Scientist: What is the target, and where does the binder sit?

Colleague: It is the animal protein MIX23. The site is a mostly helical surface rich in lysine and arginine, and a 75-residue minibinder lays its second helix along it. All structures and outcomes here are computed, not measured.

Scientist: The target's sequence is MADEEKKEITQMSCADFSEFKEALKVLRLLDDKIMYKLNTSVPTESFAGEINGEAKCRELYTELLDGFKSRENAIKRCIHEVSNNIKSIKEQREANPDDFDLSKRLRSEQTKLRLMHSELSVEEVLKPGSLKKFNDKCWKSFKPPK

The starting binder, our first incumbent, is MSESSSEINEELDKFEERLEGYIEELRSLREDMKKFLKENGFSENTIELAALSVEFIIDAVDDAILLIRRIKRRR

Predicted starting complex, target first:
């Protein structure tokens, strides 16, 4: 399941922002799924051994970081693709200044680029929040690397 | 009558020149904002968003220039 979602992320179309946003919303649910696993799998005192708590926290930390990276990479790939489209449209406009379709396409791509940068800003807020929730549950069992 | 046409093109040239001047000022503003935000520790994404906002204004002004050039060609 995680490998299938990761593969779909890297193959997501950047052409339709609404479809991209819906796919991104689904991927963001991973953080909530990990928090649910933490709440049901890492009790404070009922583990048979602390090694099991550390191993589970380490496993879930890795999943959390992989999710952050997958979402960030998907957004950055689309930013790059849309930025290249904008550069190409601007070059075409220099050669065909009377082609109003190029100006319409430019505005459409510019709007998409701004929206994708906004999604990256959302990631900058989500990541610390998810890490804080993780640490609240795992601080005794596992100390993440710096 | 050709004088009147020449006078109209002269005014259109002045409008185009003014708009080109605004683009140069906006380019300068974009770079000043990027420098300021970078020096004050803002994220690369915040800096890019600010720069994109100014760049979109520049592109809209460029559209006005293209329109003026079309008007001059039709005359």
């Amino acid at each position: 399941m995680a490998d299938e979602e990761k593969k779909e992320i890297t193959q997501m179309s950047c052409a339709d922002f609404s479809e991209f946003k819906e796919a991104l919303k689904v991927l963001r649910l991973l953080d909530d799924k990990i928090m649910y696993k933490l709440n049901t799998s890492v009790p404070t005192e009922s583990f048979a051994g602390e090694i099991n708590g550390e191993a589970k926290c380490r496993e879930l930390y890795t999943e959390l970081l992989d999710g952050f990276k997958s979402r960030e990479n998907a957004i950055k790939r689309c930013i790059h693709e849309v930025s290249n489209n904008i550069k190409s449209i601007k070059e075409q406009r220099e050669a065909n200044p009377d082609d109003f379709d190029l100006s319409k396409r430019l505005r459409s791509e510019q709007t998409k680029l701004r929206l994708m940068h906004s999604e990256l800003s959302v990631e900058e807020v989500l990541k610390p929040g998810s890490l804080k929730k993780f640490n609240d549950k795992c601080w005794k069992s596992f100390k993440p690397p710096k | 009558m050709s004088e009147s046409s020449s006078e109209i093109n002269e005014e259109l040239d002045k409008f185009e020149e003014r708009l080109e001047g605004y683009i140069e000022e906006l380019r300068s503003l974009r770079e000043d904002m990027k420098k300021f935000l970078k020096e004050n520790g803002f994220s690369e994404n915040t800096i890019e968003l600010a720069a994109l906002s100014v760049e979109f204004i520049i592109d809209a002004v460029d559209d006005a220039i293209l329109l003026i050039r079309r008007i001059k060609r039709r005359r």

What does N45D+F56S+L66Q+R70L do?

Colleague: The model rates it less likely to bind and cannot place it reliably. In the incumbent, the binder's Asn45 hydrogen-bonds to the target's His117 and Ser121. Phe56 rests on target Gln110, Leu66 on Arg93 and Pro97, and Arg70 pairs with Asp98. With all changed together, none can be singled out.

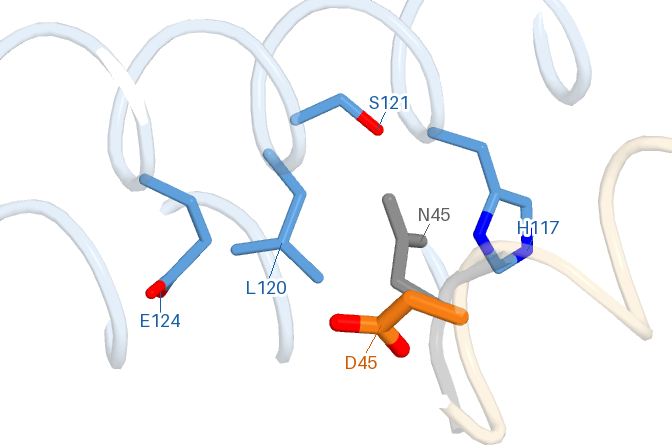
N45D near target His117, Leu120, Ser121 and Glu124, with the old side chain gray, the new one orange and target residues blue. Dashes in these pictures mark polar contacts in a single prediction; the discussion ignores those that don't recur across predictions.

Scientist: And L49G+L52A+L66Y+R73H?

Colleague: Predicted binding is about unchanged. Gly49 loses the target's His117, Ala52 loses Leu113, Tyr66 loses Pro97, and His73 only grazes Asp98. The binder shifts, and its Asn45 finds new partners in target Glu72, Lys76 and Glu124, which may compensate.

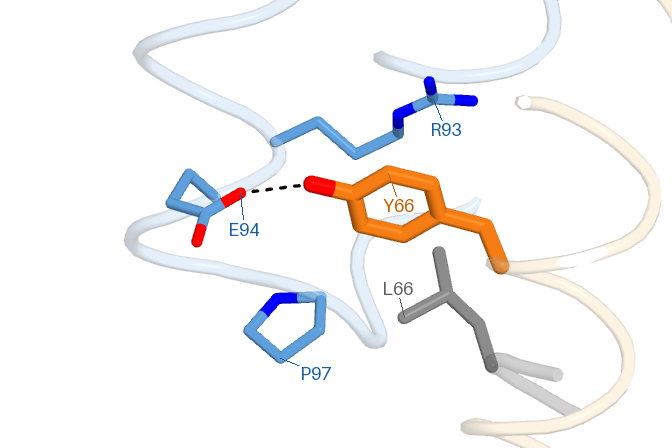
L66Y near target Arg93, Glu94 and Pro97.

Scientist: What about D62Y?

Colleague: This mutant is more likely to bind, by the model, and becomes the incumbent. Asp62 forms a salt bridge with the target's Arg93, whereas tyrosine lies against that arginine and hydrogen-bonds to Glu94. The binder's Asp59 picks up the bridge, so the ring seems to add contact without sacrificing charge pairing.

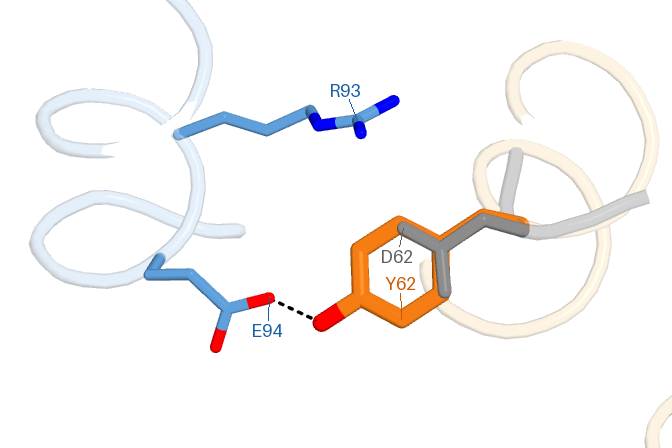
D62Y beside target Arg93 and Glu94.

Scientist: Then R70N?

Colleague: Binding becomes less likely in the prediction. Arg70 lies against the target's Asp98 and Phe100. Asparagine hydrogen-bonds to Asp98 but leaves Phe100, as does the binder's Leu67. Covering that ring probably takes a longer side chain.

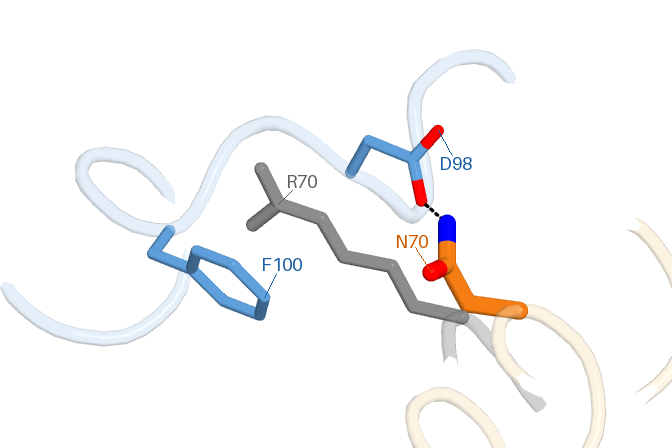
R70N near target Asp98 and Phe100.

Scientist: How does E48D+L66R fare?

Colleague: It is less likely to bind, the model says. The shorter Asp48 hardly reaches the target's His117. Arg66 gains a salt bridge to Glu94, but leaves Pro97 and brings positive charge close to Arg93. The binder's Asn45 and Leu49 also stop resting against His117. Either mutation could contribute.

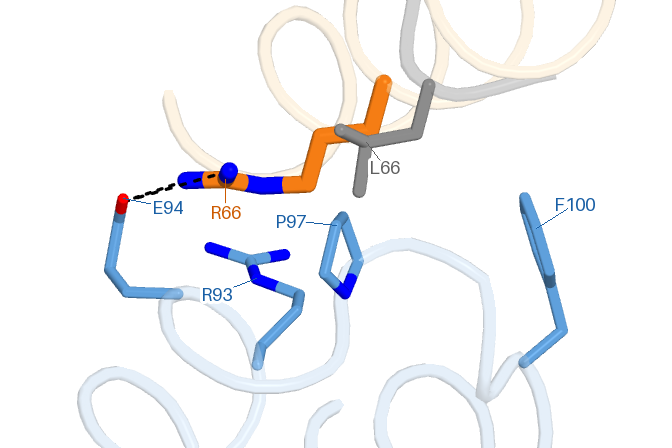
L66R near target Arg93, Glu94, Pro97 and Phe100.

Scientist: And L49V+S53E+A60D+V61I?

Colleague: The model finds it more likely to bind, so all four carry forward. Glu53 bridges to the target's Arg114, which serine only brushes, and Asp60 bridges to Arg107, where alanine has no stable contact. Val49 keeps His117 but loses Arg114, and position 61 stays off the target. Matching acids to arginines is a plausible explanation, though no mutation is isolated.

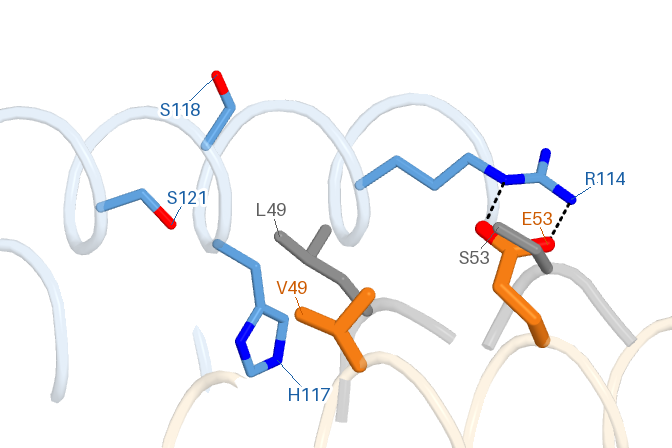
L49V and S53E near target Arg114, His117 and Ser121.

Scientist: What does L66R do alone?

Colleague: The modelled chance of binding stays about level, so Leu66 remains. Like leucine, arginine touches the target's Arg93 and Pro97. Its charge near Arg93 seems tolerable here, and a new hydrogen bond from binder Ser43 to target Glu124 may offset losses elsewhere.

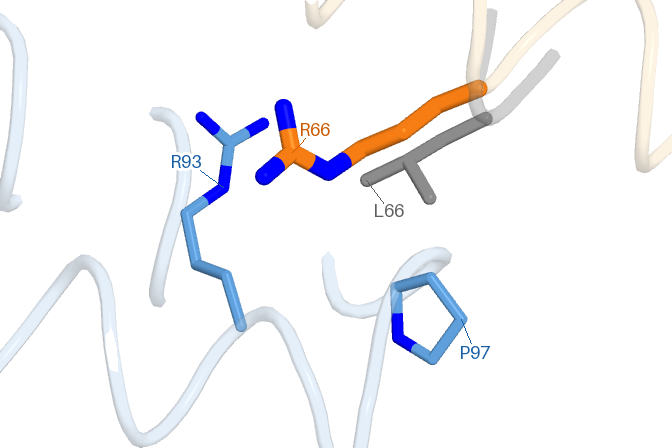
L66R beside target Arg93 and Pro97.

Scientist: And S6K?

Colleague: It is about as likely to bind, by the model, and is not kept. Position 6 is on the binder's first helix, where neither residue holds a contact with the target.

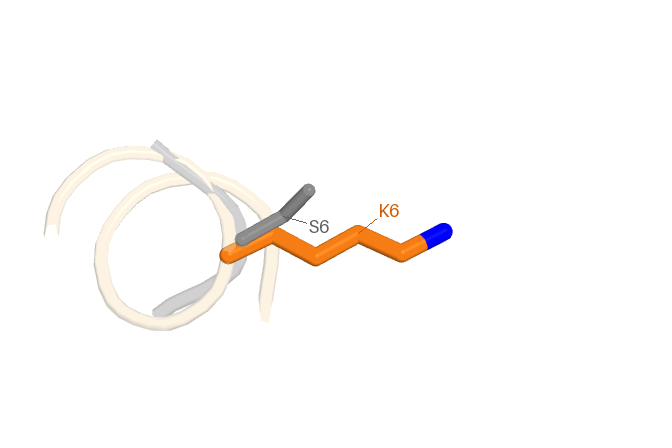
S6K, with no target residue close enough to draw.

Scientist: What happens with D59N+R70V?

Colleague: Binding is predicted to be far less likely, with no dependable placement. The incumbent's Asp59 bridges to the target's Lys90 and Arg93 and hydrogen-bonds to Gln110, and neutral asparagine cannot form salt bridges. Valine also removes Arg70's reach toward Pro97 and Phe100, so both changes are suspect.

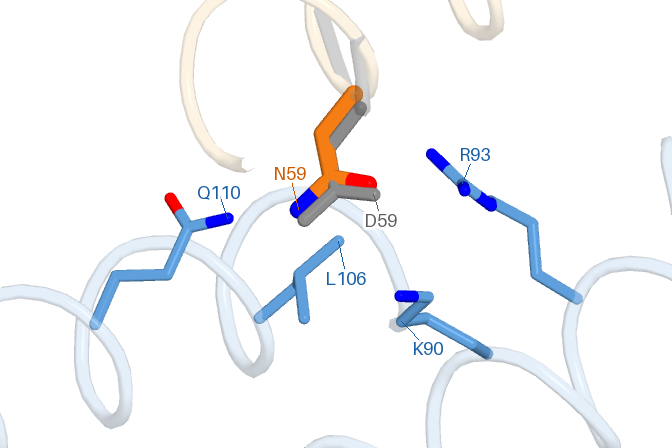
D59N laid onto the earlier design's pose, near target Lys90, Arg93, Leu106 and Gln110.

Scientist: How about E48D by itself?

Colleague: The model sees little difference, and Glu48 stays. Both acids rest against the target's His117. Since L66R alone is also neutral, their earlier joint decline may depend on the combination or on that older incumbent.

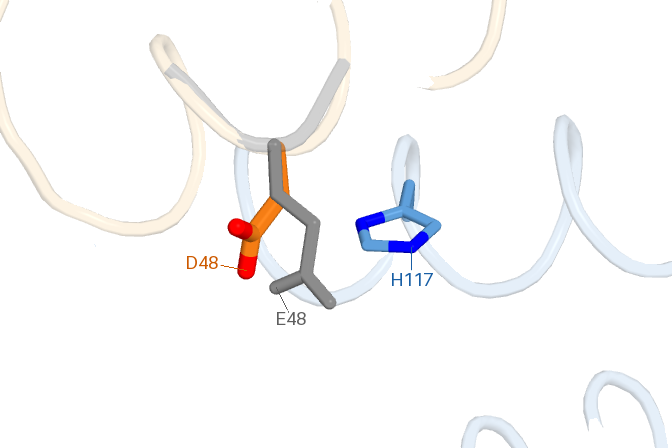
E48D beside target His117.

Scientist: And N45Q+L52F+E55R+D59S?

Colleague: This mutant is far less likely to bind, by the model, which finds no convincing complex. The binder's Glu55 and Asp59 both pair with the target's Lys90. Arginine reverses one charge and serine erases the other. Larger residues at 45 and 52 might also disturb the fit around target His117.

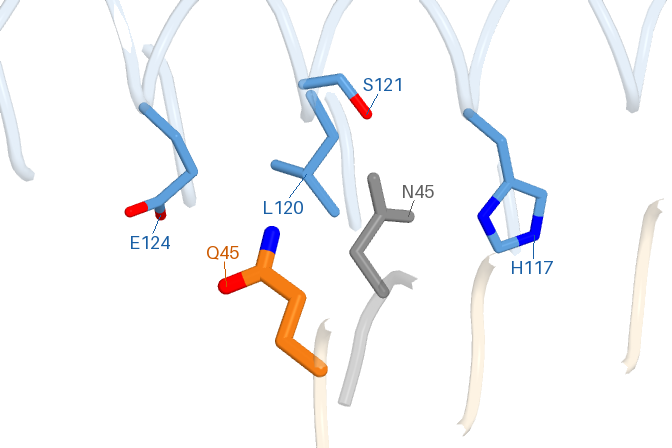
N45Q near target His117, Leu120, Ser121 and Glu124.

Scientist: What does D59E+D63W give?

Colleague: A lower predicted chance of binding. Glu59 keeps the target's Arg93 and Leu106 but loses Lys90 and Gln110. Trp63 lies against Phe100, Ser103 and Lys104, giving up aspartate's bridges to Arg93 and Arg107. The added bulk apparently does not repay the lost polar contacts.

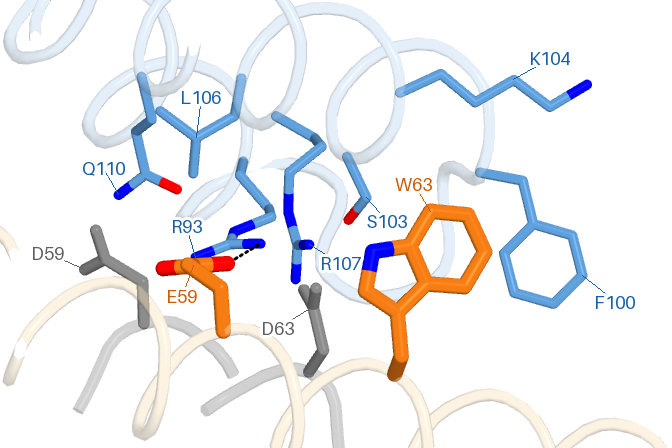
D59E and D63W near target Arg93, Phe100, Ser103, Lys104, Leu106 and Arg107.

Scientist: And E53K+D63N+L66M+R73K?

Colleague: The model makes binding far less likely and settles on no trustworthy arrangement. Lys53 puts positive charge where glutamate pairs with the target's Arg114, and Asn63 removes the charge facing Arg93 and Arg107. These look more damaging than the conservative swaps at 66 and 73, but that is inference.

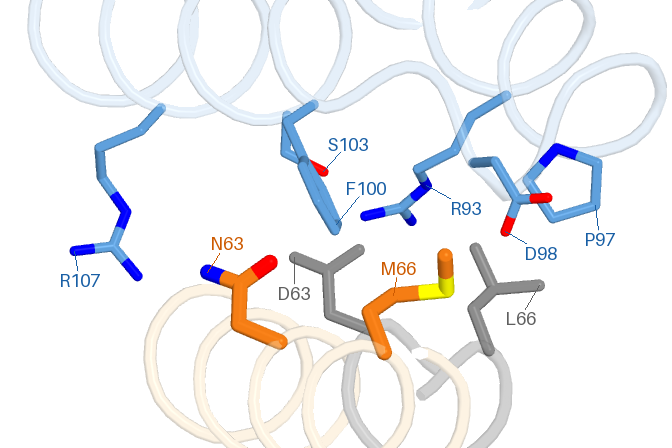
D63N and L66M near target Arg93, Pro97, Ser103 and Arg107.

Scientist: What about N40A+L52N?

Colleague: It is more likely to bind, by the model, and takes over as incumbent. Leu52 lies against the target's Leu113 and His117, while asparagine hydrogen-bonds to His117 instead. That bond may help. Position 40, on the binder's first helix, has no lasting target contact either way, but an indirect effect remains possible.

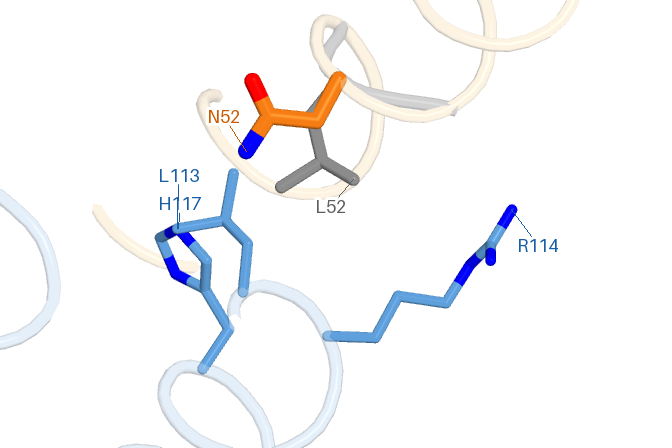
L52N near target Leu113, Arg114 and His117.

Scientist: And F56L+R70A?

Colleague: Far less likely to bind, the model predicts, and it cannot position the binder with confidence. Phe56 spreads across the target's Gln110, Leu113 and Arg114, and Arg70 covers Phe100. Smaller side chains presumably leave both patches poorly covered.

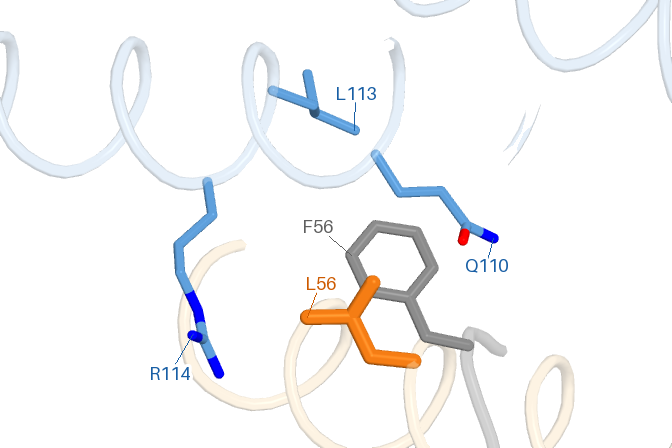
F56L near target Gln110, Leu113 and Arg114.

Scientist: What does E48D do on this incumbent?

Colleague: Again the predicted likelihood of binding hardly moves. Aspartate touches the target's His117 as glutamate does, and Glu48 is retained.

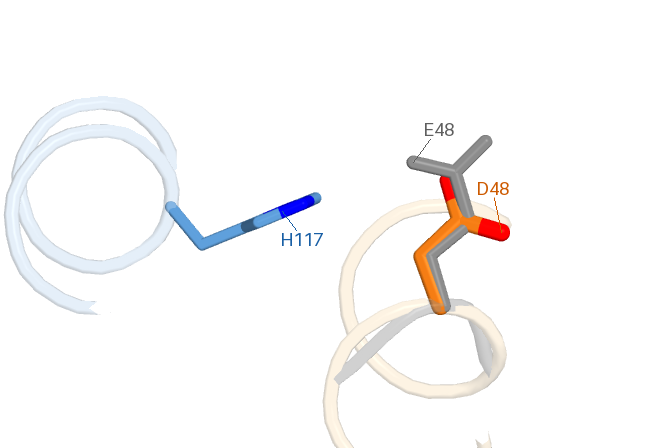
E48D next to target His117.

Scientist: Which design is best overall?

Colleague: The one carrying N40A+L49V+L52N+S53E+A60D+V61I+D62Y. By the model it is far more likely to bind than the start, and its interface is confidently predicted. Its sequence is MSESSSEINEELDKFEERLEGYIEELRSLREDMKKFLKEAGFSENTIEVAANEVEFIIDDIYDAILLIRRIKRRR

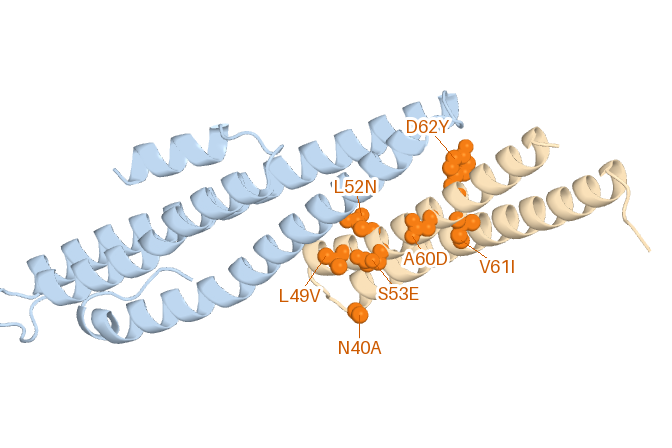
The whole final complex, with the target pale blue, the binder pale orange and side chains that differ from the start as orange spheres.

Scientist: So what does this target want from a binder?

Colleague: The predictions favor a helix with acids facing the target's positive charges: Glu53 toward Arg114, Glu55 toward Lys90, Asp59 toward Lys90 and Arg93, and Asp63 toward Arg93 and Arg107. They favor aromatic rings at binder positions 56 and 62, and the long Arg70 over target Phe100. Tyr62 is the one gain traced to a single mutation, although its bond to target Glu94 is absent from the final complex, as is Asp60's bridge to Arg107. The binder's Asn45 and Asn52 supply hydrogen bonds to target His117, while positions 48 and 66 tolerate some change.

The predictions argue against shortening Arg70, shrinking Phe56, and neutralizing or reversing the acids at 53, 55, 59 and 63. Of these warnings, only the one for Arg70 rests on a mutation made alone.